# Substitutions in a nanobody designed against Lethal(3)malignant brain tumor-like protein 3

The target is Lethal(3)malignant brain tumor-like protein 3.

Target sequence: MKLEVVDPRVPFLIRVASISEVKGHQVRVSFDGWPDELAVWMDDDSPDIHPVGWCLKTGHPLEPPLSEYHWV

Starting nanobody, numbered sequentially along the chain: QVKLEESGGGLVQAGGSLRLSCAASGSTGSIALMGWFRQAPGKEREFVADILTRDDKTYYADSVKGRFTIYRDNYKNTVYLQMNSLKPEDTAVYYCNAADGEPPISYWGQGTQVTVSS

Predicted structure:
């Protein structure tokens, strides 16, 4: 499941992320293309978790996933 | 506005070393994170290492831990990547990346080629 999540190390950036685990009302958020050690457990109702399309709708910049970069 | 300039790439034999540099210029006072990514032909761009400017905490991809070291010069807004024990699979274009807080966007360099021959 893809999400748009505030980066906890640089909270002014929102990055593409996925949920890798669920435990109660906690979710493990993994940032696409970043090391797994940077994954974080968050409340499932955290205000820092946004659905896909949220940045486009609100005008907030979205950091593209690394998969959008291609060798030229 | 921030400009990133990479340097230090080149051709090196397996087991050798290189040091990459990335100098940030322009409105650099709000840079919160600097790092390195790499992209080999036909592959996705992948994370290598980064460093937070606030506390100099570093993070590494598993494939480079123990071989590469990221560090920076606080006075020049320059980040370095010391690459030791290089392998042919390290061959890629290496890109510098910086996360800026004002405006809240990131910047990319043009890349520097690293080629490791066997």
């Amino acid at each position: 499941m893809k999400l748009e999540v505030v980066d906890p190390r640089v909270p002014f950036l929102i990055r593409v992320a996925s949920i890798s685990e669920v435990k109660g009302h906690q979710v493990r958020v993994s940032f696409d293309g970043w090391p797994d050690e940077l994954a974080v457990w968050m409340d499932d109702d955290s205000p820092d978790i946004h659905p896909v399309g949220w940045c486009l709708k609100t005008g907030h910049p979205l950091e593209p996933p690394l998969s959008e970069y291609h060798w030229v | 506005q921030v400009k990133l300039e990479e340097s230090g790439g080149g051709l090196v034999q397996a087991g050798g070393s290189l040091r990459l540099s990335c100098a940030a210029s322009g409105s650099t006072g709000s840079i919160a994170l600097m790092g390195w990514f790499r992209q080999a032909p036909g592959k996705e761009r992948e994370f290598v290492a980064d460093i937070l400017t606030r506390d100099d905490k570093t993070y590494y991809a598993d494939s480079v831990k123990g071989r590469f070291t990221i560090y920076r010069d606080n006075y020049k807004n320059t980040v370095y990547l010391q690459m030791n024990s290089l392998k042919p699979e390290d061959t890629a274009v290496y890109y510098c990346n910086a996360a800026d807080g004002e405006p809240p966007i990131s910047y990319w360099g043009q890349g520097t080629q690293v080629t490791v021959s066997s």

All structures and binding effects described here are computed estimates that await experimental testing.

## 1. P104L

In the binder's CDR3, P104 rests against target F12. What P104L does is reduce predicted binding, and the starting sequence remains the working design. The variant has no reliable pose, so its contacts cannot be assigned. One possibility is that the rigid proline helps shape this loop.

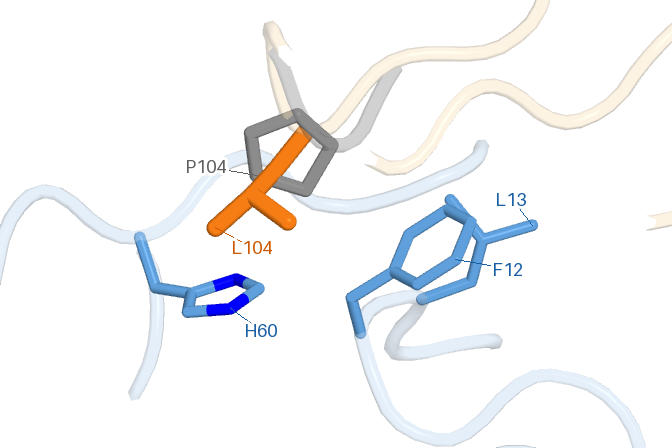
P104L near target F12, L13 and H60, with the old side chain in gray, the new one in orange and target residues in blue. The close-ups each come from a single predicted structure, whose polar contacts are dashed; some don't hold up in repeat predictions, and the text doesn't count them.

## 2. G101E

Binder G101, also in CDR3, only grazes target F12. Relative to the working design, G101E improves predicted binding and is carried forward. E101 packs against F12, and binder L33 gains contact with target R9. The glutamate's methylene groups probably give the aromatic ring a surface that glycine lacks.

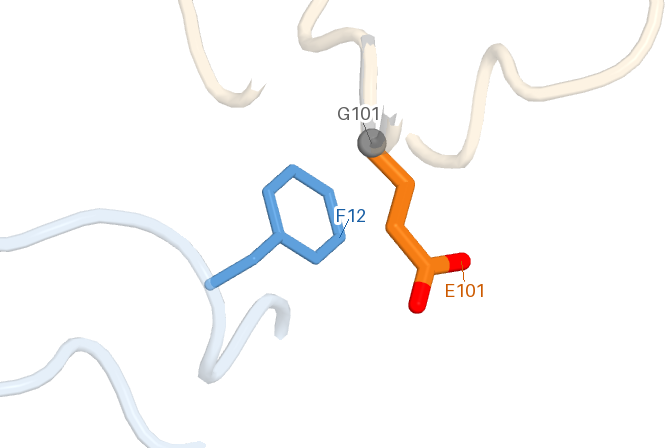
G101E beside target F12.

## 3. D50E

D50, in the binder's CDR2, forms a salt bridge with target R9. When D50E is introduced, predicted affinity falls sharply, and the substitution is set aside. No dependable pose emerges. Since the charge is conserved, the extra methylene may be hard to accommodate in this version of the binder.

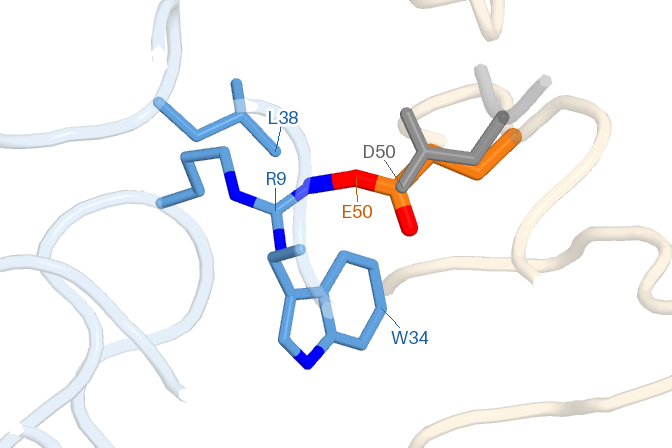
D50E with target R9, W34 and L38.

## 4. I105R

I105 in the binder's CDR3 packs against target P61. The effect of I105R is to strengthen predicted binding, and it joins the working design. R105 makes only marginal contact with target L13 and E63. Binder L52 now packs against target R9, while binder S106 loses its backbone hydrogen bond to E63. Attraction to the acidic E63 could contribute, but no salt bridge appears, and the contacts do not clearly explain the gain.

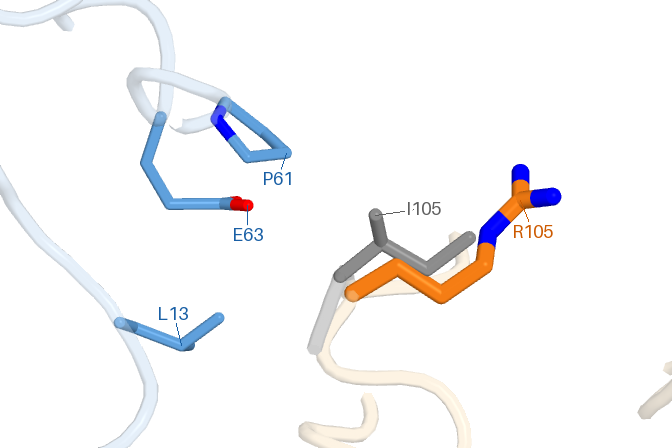
I105R with target L13, P61 and E63.

## 5. D50E

D50E is tested again, now alongside R105, with binder D50 still paired with target R9. Compared with the working design, the variant greatly weakens predicted binding and is not retained. It again lacks a reliable pose, suggesting that R105 alone does not help the longer acid fit.

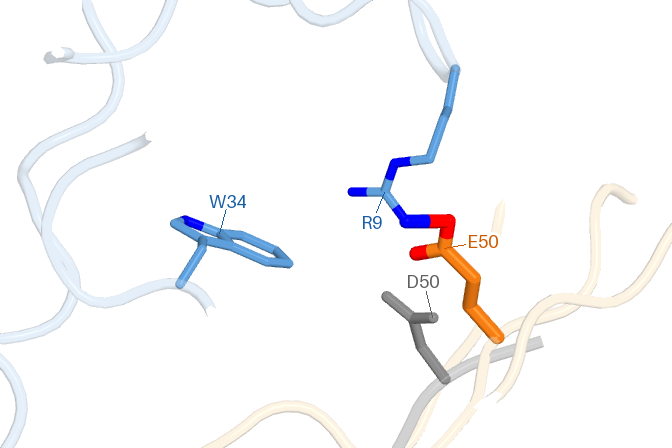
D50E near target R9 and W34.

## 6. P104L

Binder P104 still lies against target F12, in a loop that now carries E101 and R105. With P104L in this background, predicted affinity drops steeply, and proline stays.

L104 contacts target F12, H60 and P61, but the binder shifts. Binder A99 gains target L13, binder F37 trades target L66 for P64 and P65, and binder L33 loses target R9 and V10. The wider local packing seems to come at the expense of the fit elsewhere.

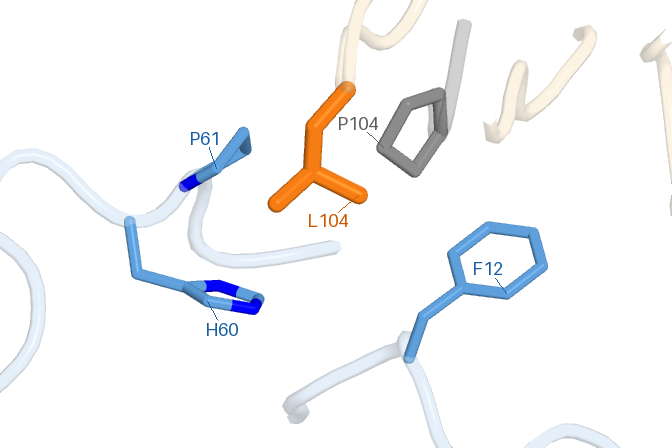
P104L with target F12, H60 and P61.

## 7. D50Y

D50Y replaces the binder aspartate that pairs with target R9. What it does is lower predicted binding severely, so the working design is unchanged. The model gives no trustworthy pose. Tyrosine is neutral and much larger, so lost charge pairing and crowding are both plausible causes.

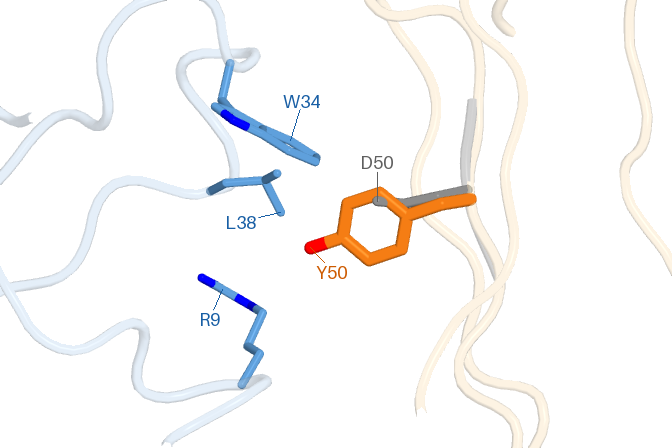
D50Y near target R9, W34 and L38.

## 8. D100F, P103E and P104L

These substitutions all lie in the binder's CDR3, where D100 brushes target F12, P103 has no stable target contact, and P104 packs against F12. Relative to the working design, the combination improves predicted binding, and all three are carried forward.

F100 only grazes F12, and E103 only grazes target P61, whereas L104 packs against target F12, H60 and P61. Binder A99 gains target L13, binder R105 settles against P61, and binder S106 recovers its backbone hydrogen bond to target E63. Binder L33 loses target R9. Replacing both prolines may let the loop accommodate leucine, although this variant cannot separate the contributions.

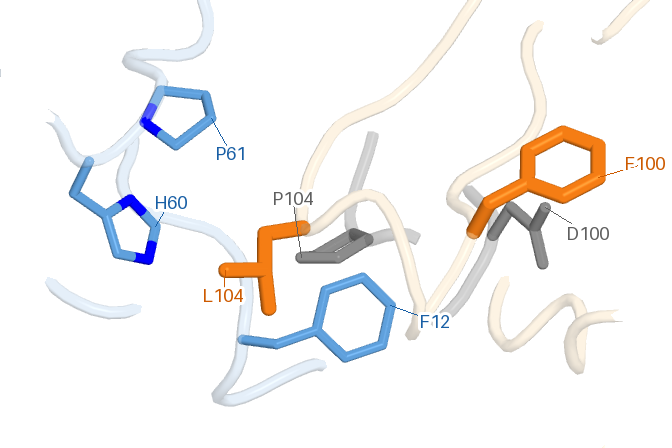
P104L and D100F with target F12, H60 and P61.

## 9. E103L

Binder E103 lies at the edge of the interface, in faint contact with target P61. When E103L is introduced, predicted affinity holds about steady, and E103 is kept. Leucine makes the same faint contact. The similar results for an acid and a hydrophobic residue suggest a largely exposed position.

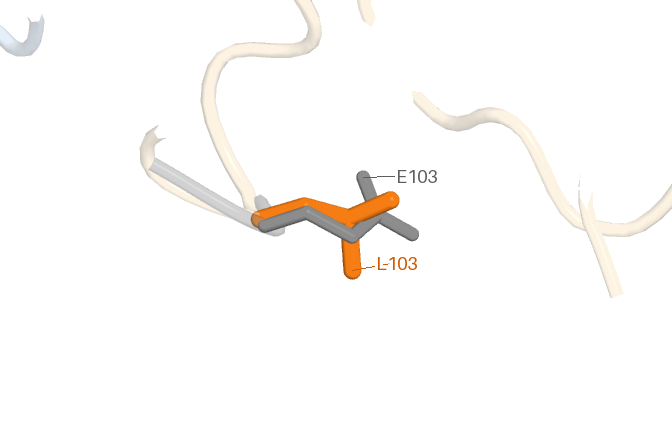
E103L, with no target residue close enough to be drawn.

## 10. D50E

Binder D50 retains its salt bridge with target R9, and D50E is now tested with the remodelled CDR3. What it does here is boost predicted binding, and it enters the working design.

E50 keeps the salt bridge and adds a hydrogen bond to target W34, while binder L33 regains R9. The longer side chain apparently reaches both partners. Because the same substitution is unfavorable in variants 3 and 5, its benefit seems to depend on the changes at positions 100, 103 and 104.

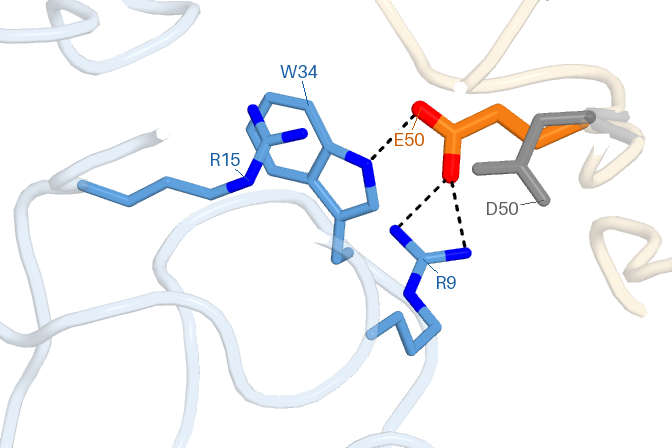
D50E with target R9, R15 and W34.

## 11. L52Y

L52 in the binder's CDR2 packs against target R9. Compared with the working design, L52Y reduces predicted binding substantially and is discarded. Y52 contacts target R9 and V10, and binder L104 picks up target H60. However, binder E50 loses both its salt bridge with R9 and its hydrogen bond to target W34, and binder L33 loses R9. The ring probably disturbs the arrangement around the arginine.

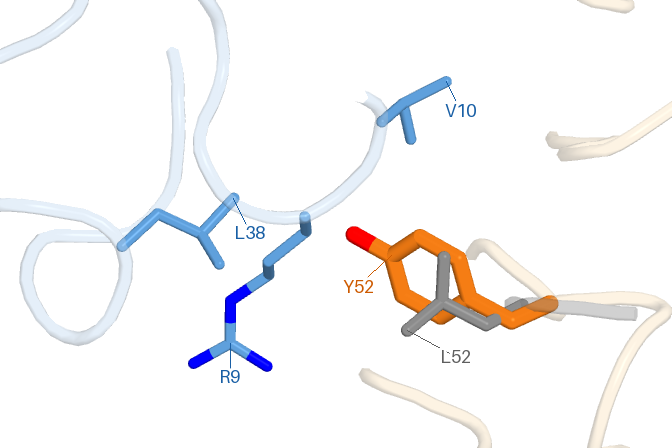
L52Y with target R9, V10 and L38.

## 12. L52F

L52F places an aromatic ring without a hydroxyl at the same binder position, where leucine contacts target R9. With this substitution, predicted affinity falls markedly, and L52 stays.

F52 also packs against target R9 and V10, and binder L104 again gains target H60. Binder L33 and Y59 lose R9, binder E50 loses its hydrogen bond to target W34, and binder D62 approaches the like-charged target E37. The salt bridge from E50 survives, so ring bulk is the likelier problem shared by both aromatics.

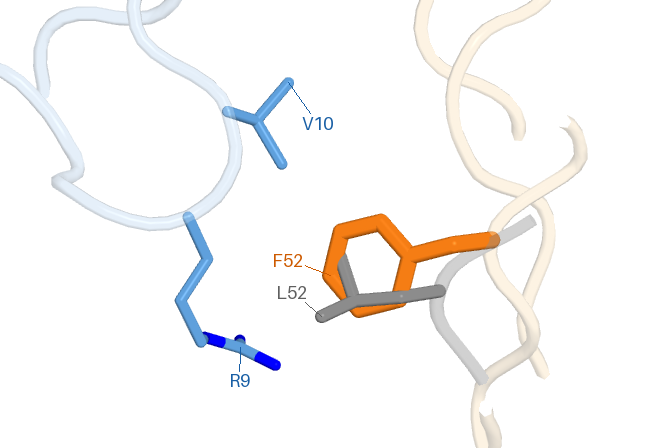
L52F with target R9 and V10.

## 13. F100Y

Binder F100 makes only glancing contact with target F12. F100Y leaves predicted binding essentially as it was, and F100 is kept. Y100 is equally peripheral, and binder L104 gains target H60 without evident benefit. The added hydroxyl appears to find no partner on the target.

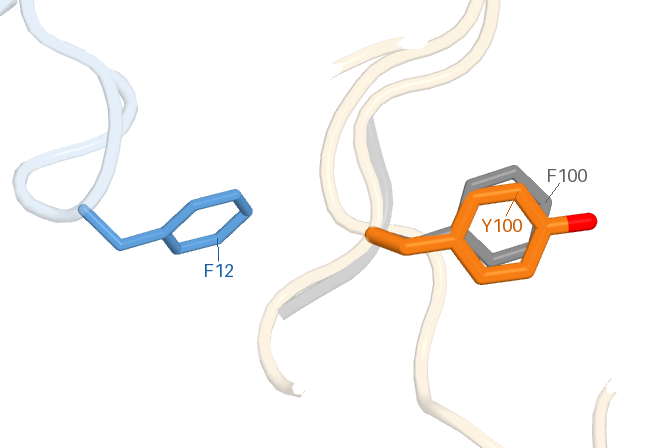
F100Y beside target F12.

## 14. L104P

Binder L104 packs against target F12 and P61, and L104P restores the starting residue. Relative to the working design, the reversion weakens predicted binding and is not adopted.

P104 keeps P61 but loses F12. Binder E102 gains F12, but binder A32 and A99 lose it, and binder L52 loses target R9. This isolates a contribution from leucine in the present background, probably through packing around F12. Together with variants 1 and 6, it indicates that the preferred residue depends on the rest of the binder.

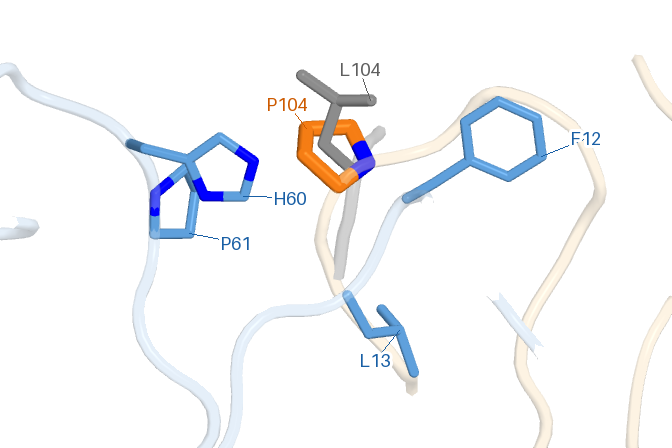
L104P with target F12, L13, H60 and P61.

## 15. S106K

S106 in the binder's CDR3 hydrogen-bonds to target E63 through both backbone and side chain. When S106K is introduced, predicted affinity falls sharply, so serine is retained. No reliable pose is obtained. Although lysine complements the charge of E63, it may be too long for this site.

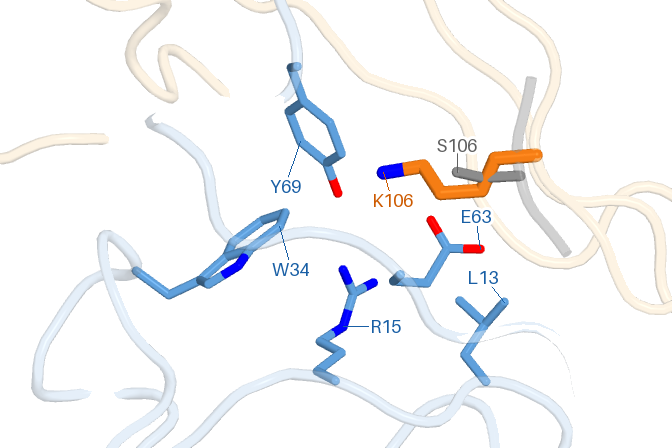
S106K near target L13, R15, W34, E63 and Y69.

## 16. S106R

S106R replaces the same binder serine, the hydrogen-bonding partner of target E63. Its effect is a large loss of predicted binding, and it is set aside.

R106 forms a salt bridge with E63 and packs against it and target W34, but lies close to the positively charged target R15. Binder Q39 loses its hydrogen bond to the backbone of target Y69, binder F47 loses W34, and binder L33 loses target R9. Bulk and repulsion probably outweigh the new ion pair.

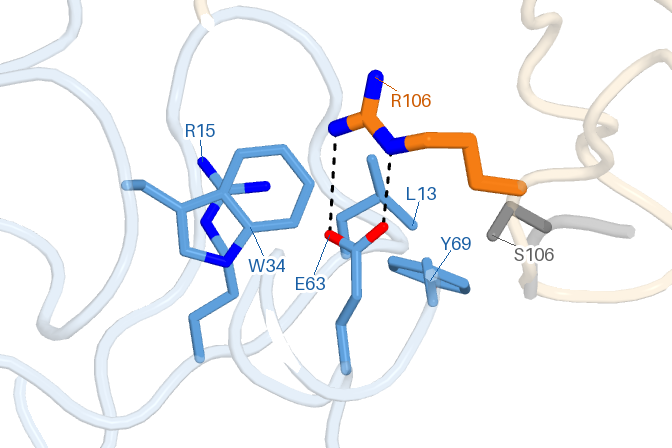
S106R with target L13, R15, W34, E63 and Y69.

## 17. Y59S, F100Y and R105F

In the binder, Y59 of CDR2 packs against target R9, E37 and L38, F100 grazes target F12, and R105 packs against target P61. Compared with the working design, the three substitutions greatly reduce predicted binding, and none is kept.

The pose shifts, leaving only marginal contacts: S59 with E37 and L38, Y100 with target V10, and F105 with target L13 and E63. Binder A32 and A99 lose F12, and binder L33 loses R9. F100Y alone is about neutral, which points toward Y59S, R105F or an interaction among the changes.

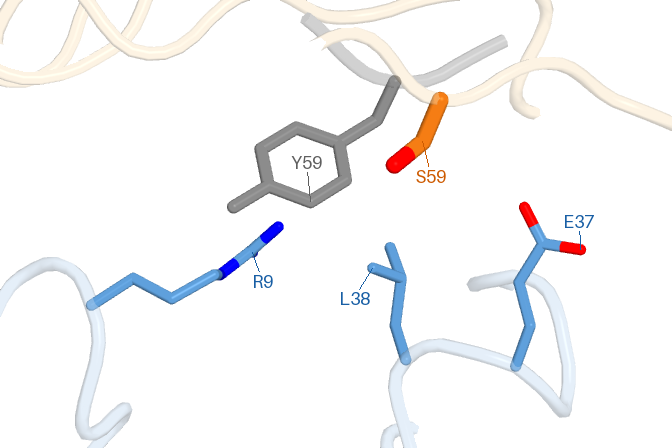
Y59S with target R9, E37 and L38.

## 18. S106E

S106E puts an acid in place of the binder serine that hydrogen-bonds to target E63. With this substitution, predicted affinity drops steeply, and the working design stands.

E106 keeps the backbone hydrogen bond, packs against target L13 and E63, and forms a salt bridge with target R15. Its charge, however, sits close to that of E63, and binder L33 loses target R9. With R15 and E63 both nearby, a long side chain of either charge probably meets repulsion.

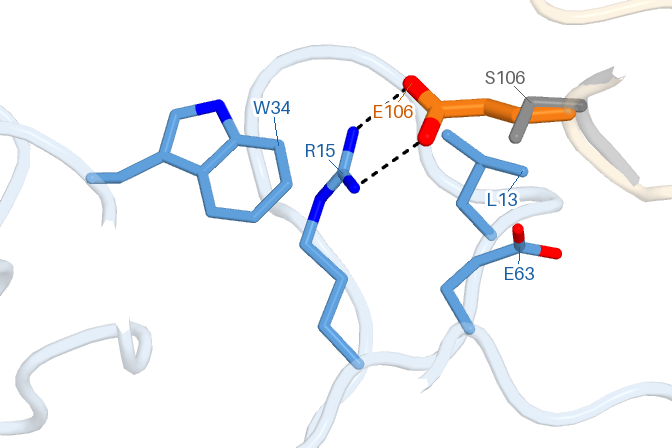
S106E with target L13, R15, W34 and E63.

## The final design and what the target favors

The best design overall is variant 10, carrying D50E, D100F, G101E, P103E, P104L and I105R. Its predicted binding is far better than that of the starting nanobody, and its interface is modelled with confidence.

Final sequence: QVKLEESGGGLVQAGGSLRLSCAASGSTGSIALMGWFRQAPGKEREFVAEILTRDDKTYYADSVKGRFTIYRDNYKNTVYLQMNSLKPEDTAVYYCNAAFEEELRSYWGQGTQVTVSS

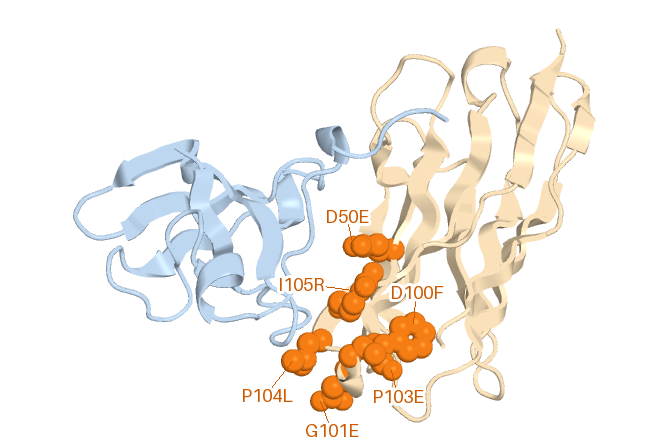
The final complex, with the target in pale blue, the binder in pale orange and side chains that differ from the start as orange spheres.

Around target R9, the predictions favor an acid at binder position 50, supported by packing from binder L33, L52 and Y59. Glutamate, which also reaches target W34, is preferred only with the remodelled CDR3. Aromatic residues at 50 or 52 are disfavored.

Target F12, L13 and P61 favor nonpolar packing, supplied by binder A32, A99 and L104 and probably the aliphatic portions of E101 and R105. Leucine at 104 is favored only once its neighbors have changed. Position 103 accepts glutamate or leucine, and position 100 phenylalanine or tyrosine. At 106, the predictions favor a small, neutral hydrogen-bonding partner for target E63 over lysine, arginine or glutamate.

The binder's framework supplies the rest, although no variant tests it. Its aromatic F37, F47 and W108 cover target W34, P35, L66 and Y69, while its Q39, P41 and V93 meet target W71. Binder Q39 and W108 hydrogen-bond to Y69, and binder K65 pairs with target E37. Overall, the predictions favor preserving this arrangement and avoiding side chains that gain a local contact while disrupting others.